User: What is the target, and where does the binder sit on it?

Model: The target is a PAS domain-containing protein from Sphingobacteriaceae. The site spans a helical stretch, several strands and adjoining loops, with hydrophobic side chains bordered by charged ones. All structures and binding effects discussed here are computed predictions, not experimental measurements.

User: The target sequence is: MSDEKRNTDDHVVSKDIELLKKAMDASISGIIITDNNQPDNPIIYCNAAFEQIAGYSRAEIIGHNCRFLQKDDRNQPARAQLRQDIAAGKNSVIEIRNYRKDGTLFWNELNVSPIRNNSGGVDYFIGVRMT

The starting design, a 79-residue minibinder, is: MTVEEQKEYLIKLIDQLATATPKERKKIIKKLLRLTKKYIKEAKDPADKKAFRFLFVLLVIIAQAYNIESGYTPEDAYN

The predicted pose of the binder on its target:
């Protein structure tokens, strides 16, 4: 059971991962995926375009909530809107001030969409930079 | 087609995007969306259905980022 199940699960997961990574890597837009089943909805994947825009390495990005991009700029209406939409499991299209690792401001027009399980709950969010 | 064959076909189409012109990219993304939505409907295994839904939502948003009018919204993955 364990060996056959483990091999089968690895194959299926590997093909699904390959499919999604290839789609994300085909995009020139920055893309992140967050895991809504972990505490604080951390980033579990980002593509190279996102690393380039943010100026952080993948190791610095994975495991963190995306709010680190706003640094100390916490009083933007877009933050409240995004938080509300994520809590409601809704799609959100916002424009938010983000900061590269070096402190440079960039406006991020962000489209955040939920990925639902069969019961309608949200397992993941996909964030794509529109501009 | 088996689900595995469906996933491999989608990967083949996605691989074509790397060298696609803007006109070809629009055509390929629209085809990917149509096929992936069909595969959502056909999938029996909940894990496969979820994987196709994930891809579909991702492709809708990628299309929007390229200013491609696809005729879909992310919610169409679930109707």
């Amino acid at each position: 059971m364990s060996d056959e199940k483990r091999n089968t699960d690895d194959h299926v997961v590997s093909k699904d991962i390959e499919l999604l990574k290839k789609a994300m890597d085909a995009s020139i837009s920055g893309i992140i995926i967050t895991d809504n089943n972990q505490p604080d909805n951390p980033i579990i994947y980002c593509n190279a375009a996102f690393e380039q825009i943010a100026g952080y390495s993948r190791a610095e990005i994975i495991g963190h909530n995306c709010r680190f991009l706003q640094k100390d700029d916490r009083n933007q209406p877009a933050r409240a809107q995004l938080r509300q939409d994520i809590a409601a499991g809704k799609n959100s299209v916002i424009e938010i001030r983000n900061y590269r690792k070096d402190g440079t401001l960039f406006w991020n027009e962000l489209n955040v969409s939920p990925i639902r399980n069969n019961s309608g709950g949200v397992d993941y969010f996909i964030g794509v930079r529109m501009t | 087609m088996t689900v595995e064959e469906q996933k491999e076909y989608l990967i083949k189409l996605i691989d074509q995007l790397a060298t696609a012109t803007p006109k070809e990219r629009k055509k390929i993304i629209k085809k990917l969306l149509r096929l992936t939505k069909k595969y959502i409907k056909e999938a029996k295994d909940p894990a496969d259905k979820k994987a196709f839904r994930f891809l579909f939502v991702l492709l809708v948003i990628i299309a929007q980022a390229y200013n491609i009018e696809s005729g879909y919204t992310p919610e169409d993955a679930y109707n």

How do they meet?

Model: Binder helix 1 lies along the target's helical stretch, helix 3 reaches across to the strands, and helix 4 meets target R116. Every mutation is in the binder, and each mutant is compared with the baseline, the best design so far.

User: What happens with Y66F and E75R together?

Model: The pair is predicted to weaken binding and is dropped. Binder F66 still rests against target I28, but lacks the hydroxyl that hydrogen-bonds to the backbone of target A26 and I28. Binder E75 only grazes target N91, and arginine finds no lasting partner. The lost hydrogen bonds are a plausible cause, though neither mutation is tested alone.

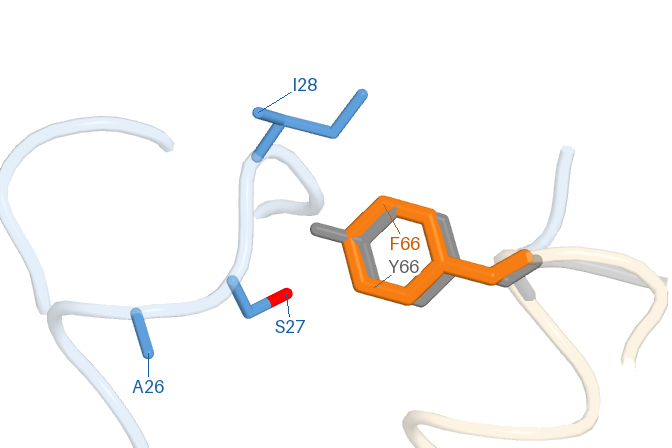
Y66F near target A26, S27 and I28, with the old side chain gray, the new one orange and target residues blue. Dashes in these pictures mark polar contacts in a single prediction; the text goes by what most predictions agree on, which may be fewer bonds.

User: And L10I with A65F?

Model: This mutant is computed to be unfavorable, so the starting design stays. Either side chain at binder position 10 touches target L19. The ring at 65 presses against target I28, S29 and M130, where alanine makes little contact, while binder D15 loses its packing against target K22. The added bulk may shift the binder, but L10I could also contribute.

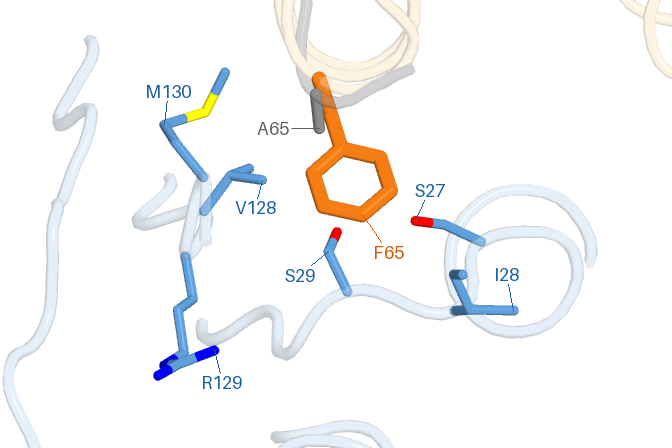
A65F among target S27, I28, S29, V128, R129 and M130.

User: What does L17A do?

Model: Predicted binding is essentially unchanged, and the baseline keeps leucine. Shortening this helix 1 side chain removes its contact with target A26, which suggests that the contact contributes little.

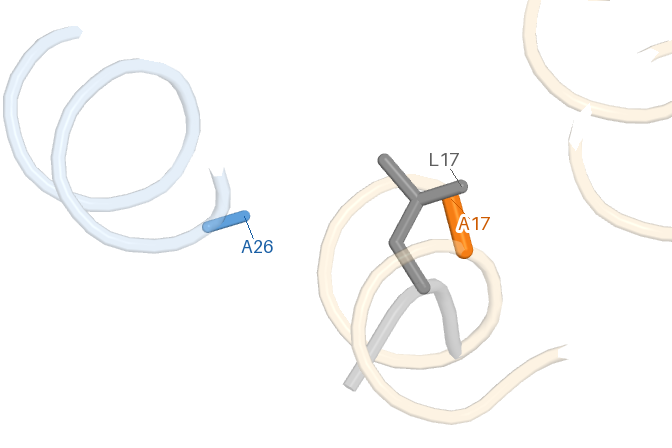
L17A beside target A26.

User: What about K50I?

Model: The predicted effect is about neutral, so lysine stays. Binder K50, in helix 3, forms a salt bridge with target D123 and lies against Y124, whereas isoleucine touches target N118. Either the new contact compensates, or the old ones are worth little.

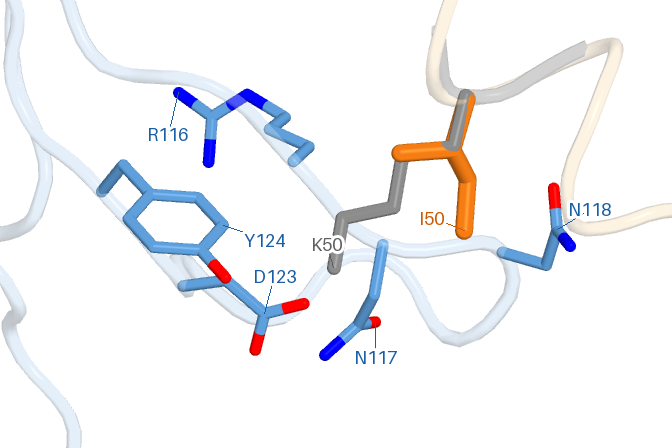
K50I near target N118, D123 and Y124.

User: How does I61G fare?

Model: It is predicted to strengthen binding greatly and becomes the baseline. Binder I61, in helix 3, sits against target N111 and V128, while glycine only brushes V128. Elsewhere, binder A65 gains a backbone hydrogen bond to target T131 and binder P74 meets target S113, although binder K50 leaves target Y124. Glycine usually costs helix stability, but removing a branched side chain here may let the binder settle better against the strands.

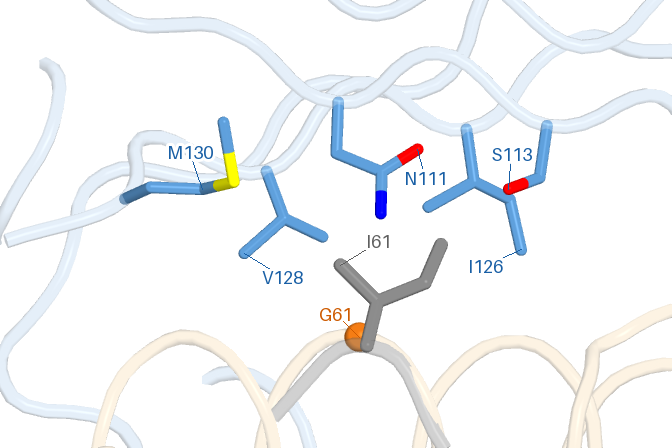
I61G facing target N111, S113, I126, V128 and M130.

User: What comes of K7P with F54W?

Model: Predicted binding is sharply reduced, and both are discarded. Proline gives up binder K7's salt bridge to target D16 and its contact with K15, and may distort helix 1. Tryptophan at 54 keeps target L20, I33, I115 and Y124 but loses I126. Binder V57 also loses target I126, binder D15 stops packing against target K22, and the hydrogen bond to target T131 disappears. A salt bridge appears between binder E75 and target R116. The proline, the larger ring or both could be responsible.

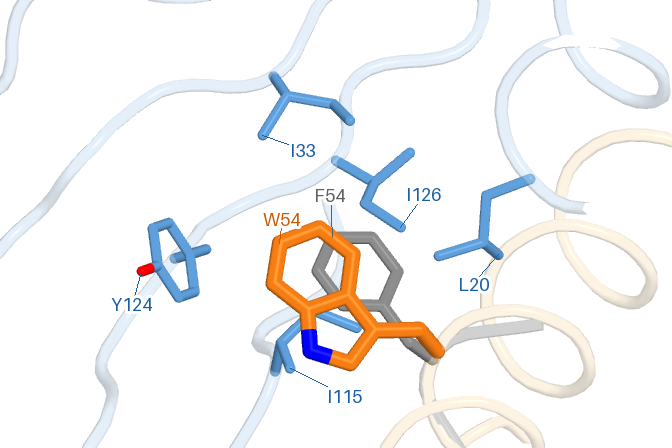
F54W among target L20, I33, I115, Y124 and I126.

User: And L58H?

Model: It is computed to be strongly unfavorable, so the baseline stands. Binder L58 nestles against target M24, I31 and I126. With histidine, the binder cannot be placed reliably, so its new contacts are unknown. A polar ring probably suits this hydrophobic patch poorly.

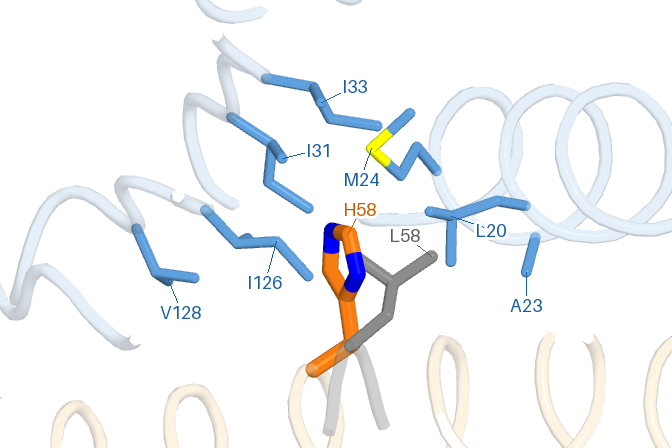
L58H with target L20, A23, M24, I31 and I126.

User: What about F54M with L58I?

Model: This mutant is superior by the score, and both mutations join I61G in the baseline. Binder M54 keeps the phenylalanine's partners, target L20, I33, I115, Y124 and I126. Binder I58 retains target M24 and I126 and trades I31 for A23. Binder K7 gains target L19, and binder K50 gains target I115 and Y124, while binder L17, L55 and I62 lose target A26, L20 and I31, respectively. Flexible methionine beside branched isoleucine may fit the hydrophobic surface better, but the credit belongs to the pair.

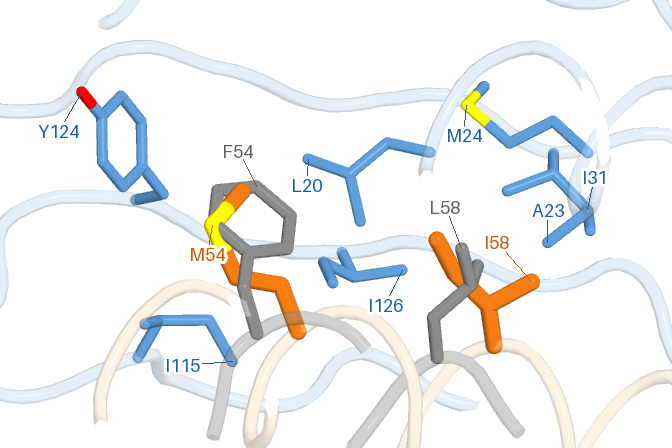
F54M and L58I against target L20, A23, M24, I31, I115, Y124 and I126.

User: What does P46E do?

Model: Predicted binding stays about the same, and proline remains. Both residues touch target N118 from helix 3, and binder I58 picks up target L20 in the mutant. This loop contact seems to tolerate quite different chemistry.

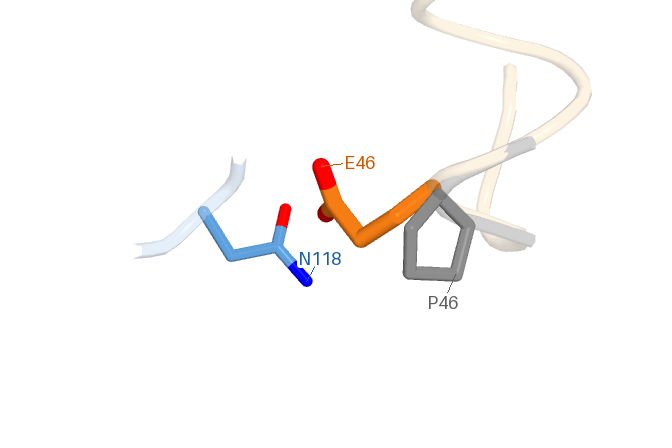
P46E beside target N118.

User: And A51V?

Model: The predicted effect is positive, and valine is carried forward. Both side chains contact target D16 from helix 3, so the contacts alone do not explain the gain. The larger valine may fill the space there more fully.

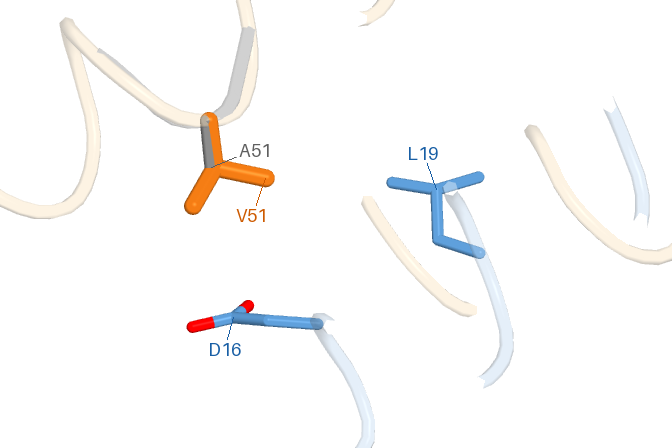
A51V near target D16 and L19.

User: How does L55Q compare?

Model: It is inferior by the score and is set aside. Glutamine, like leucine, reaches target L19 from helix 3, and binder I62 gains target A23. The likely cost is holding a polar amide against a hydrophobic side chain that offers it no hydrogen bonds.

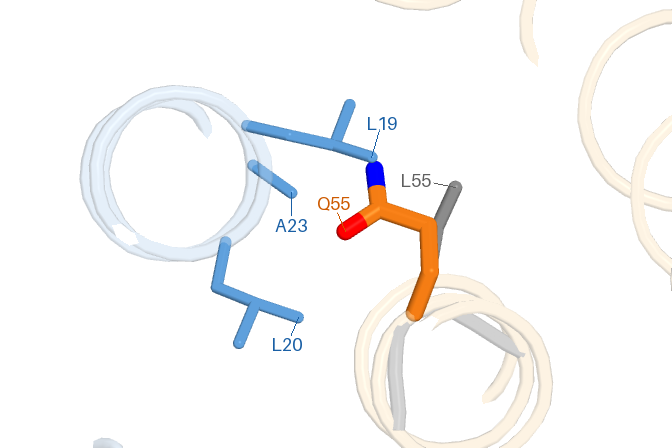
L55Q near target L19, L20 and A23.

User: What about L55K?

Model: It is predicted to weaken binding severely, so leucine stays. No trustworthy bound arrangement emerges to show what replaces leucine's contact with target L19. Partly burying a charge there would plausibly cost even more than burying an amide.

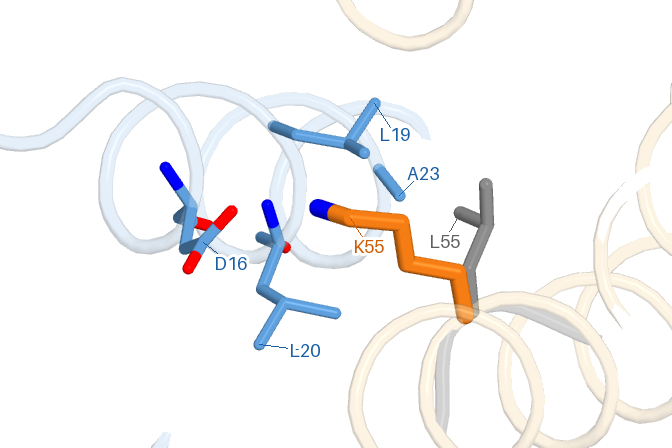
L55K laid onto the earlier design's pose, near target D16, L19, L20 and A23.

User: What happens with A65G?

Model: The mutant is roughly level by the score, and alanine is kept. In this baseline, binder A65 leans on target I28, while glycine only skims target I28, S29 and T131. The methyl group appears to add little.

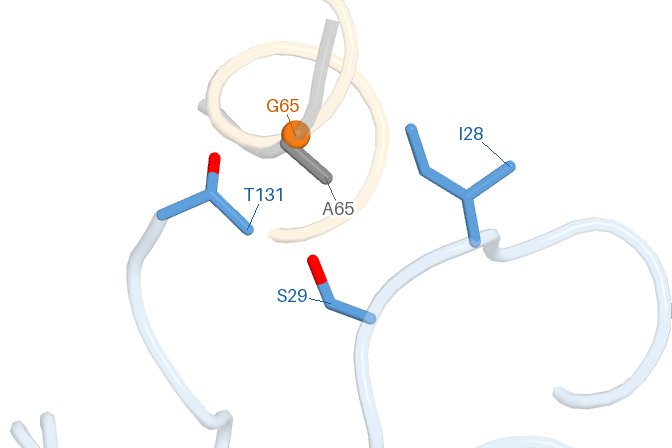
A65G beside target I28, S29 and T131.

User: And Y78E?

Model: It is computed to be about neutral, leaving the baseline as it is. Binder Y78, in helix 4, lies against target R116 and hydrogen-bonds to its backbone. Glutamate makes only glancing contact with target P114 and R116, without a salt bridge. The tyrosine's interactions therefore seem dispensable.

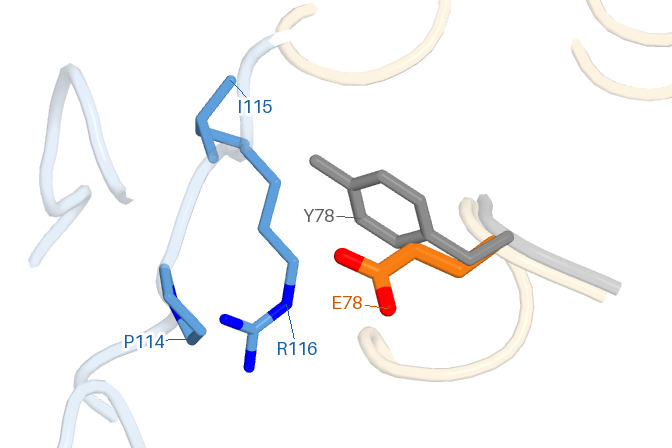
Y78E near target P114, I115 and R116.

User: What do I14W and I62S do together?

Model: The predicted effect is strongly negative, and neither is kept. Binder I14 touches target K22 and A23, but tryptophan retains only A23. Serine at 62 replaces packing against target S27 with a hydrogen bond. Binder I11, D15 and E75 lose packing against target E18, K22 and N91, respectively, although binder E4 gains a salt bridge to target K15 and binder L55 regains target L20. The bulky ring may displace helix 1, but its effect cannot be separated from the serine's.

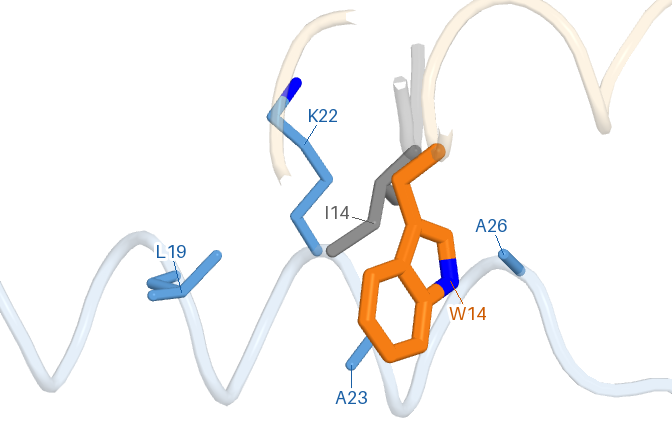
I14W near target L19, K22, A23 and A26.

User: How about E8Q with L55A?

Model: Predicted binding is reduced, and the baseline holds. Glutamine loses binder E8's salt bridge to target K15 and scarcely reaches K15 or E18. Alanine at 55 still touches target L19, but offers less hydrophobic surface. Either loss could matter, and a preference for leucine would fit the other mutants at 55.

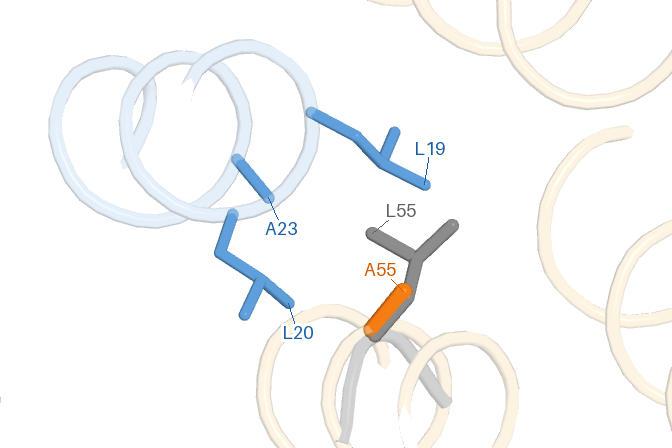
L55A near target L19, L20 and A23.

User: Which design is best overall?

Model: The one carrying A51V, F54M, L58I and I61G. Its predicted binding is greatly improved over the start, and its interface is modelled with confidence.

Its sequence is: MTVEEQKEYLIKLIDQLATATPKERKKIIKKLLRLTKKYIKEAKDPADKKVFRMLFVILVGIAQAYNIESGYTPEDAYN

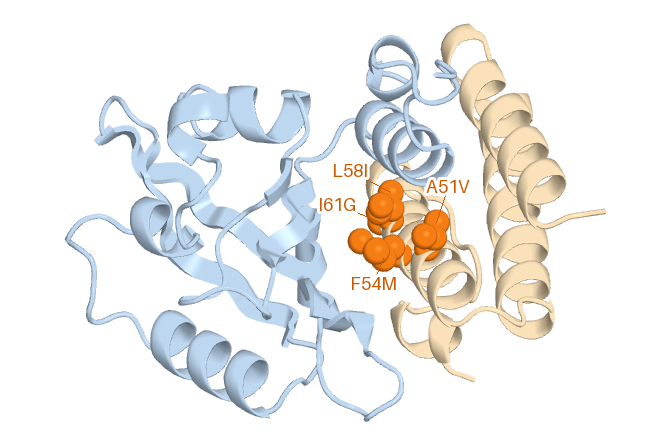
The whole final complex, with the target pale blue, the binder pale orange and side chains that differ from the start as orange spheres.

User: So what does this target want from a binder?

Model: The predictions favor a hydrophobic face on helix 3: valine at 51 by target D16, leucine at 55 against target L19, and methionine at 54 paired with isoleucine at 58 over the patch around target L20, M24 and I126. At binder position 61, facing the strands, they strongly favor glycine over isoleucine.

On helix 1, aliphatic binder L10, I11 and I14 cover the region around target L19 and K22, while binder K7, E8 and D15 pair with target D16, K15 and K22. Keeping these and binder I62 and Y66 is prudent, though none is tested alone. Binder positions 17, 46, 50 and 78 tolerate the substitutions tried, and 65 accepts glycine.

The predictions disfavor glutamine or lysine at 55 and histidine at 58, which suggests keeping polar groups off the hydrophobic face. Less certainly, because the evidence comes from paired mutations, they argue against proline at 7, serine at 62 and bulkier aromatic side chains at 14, 54 and 65.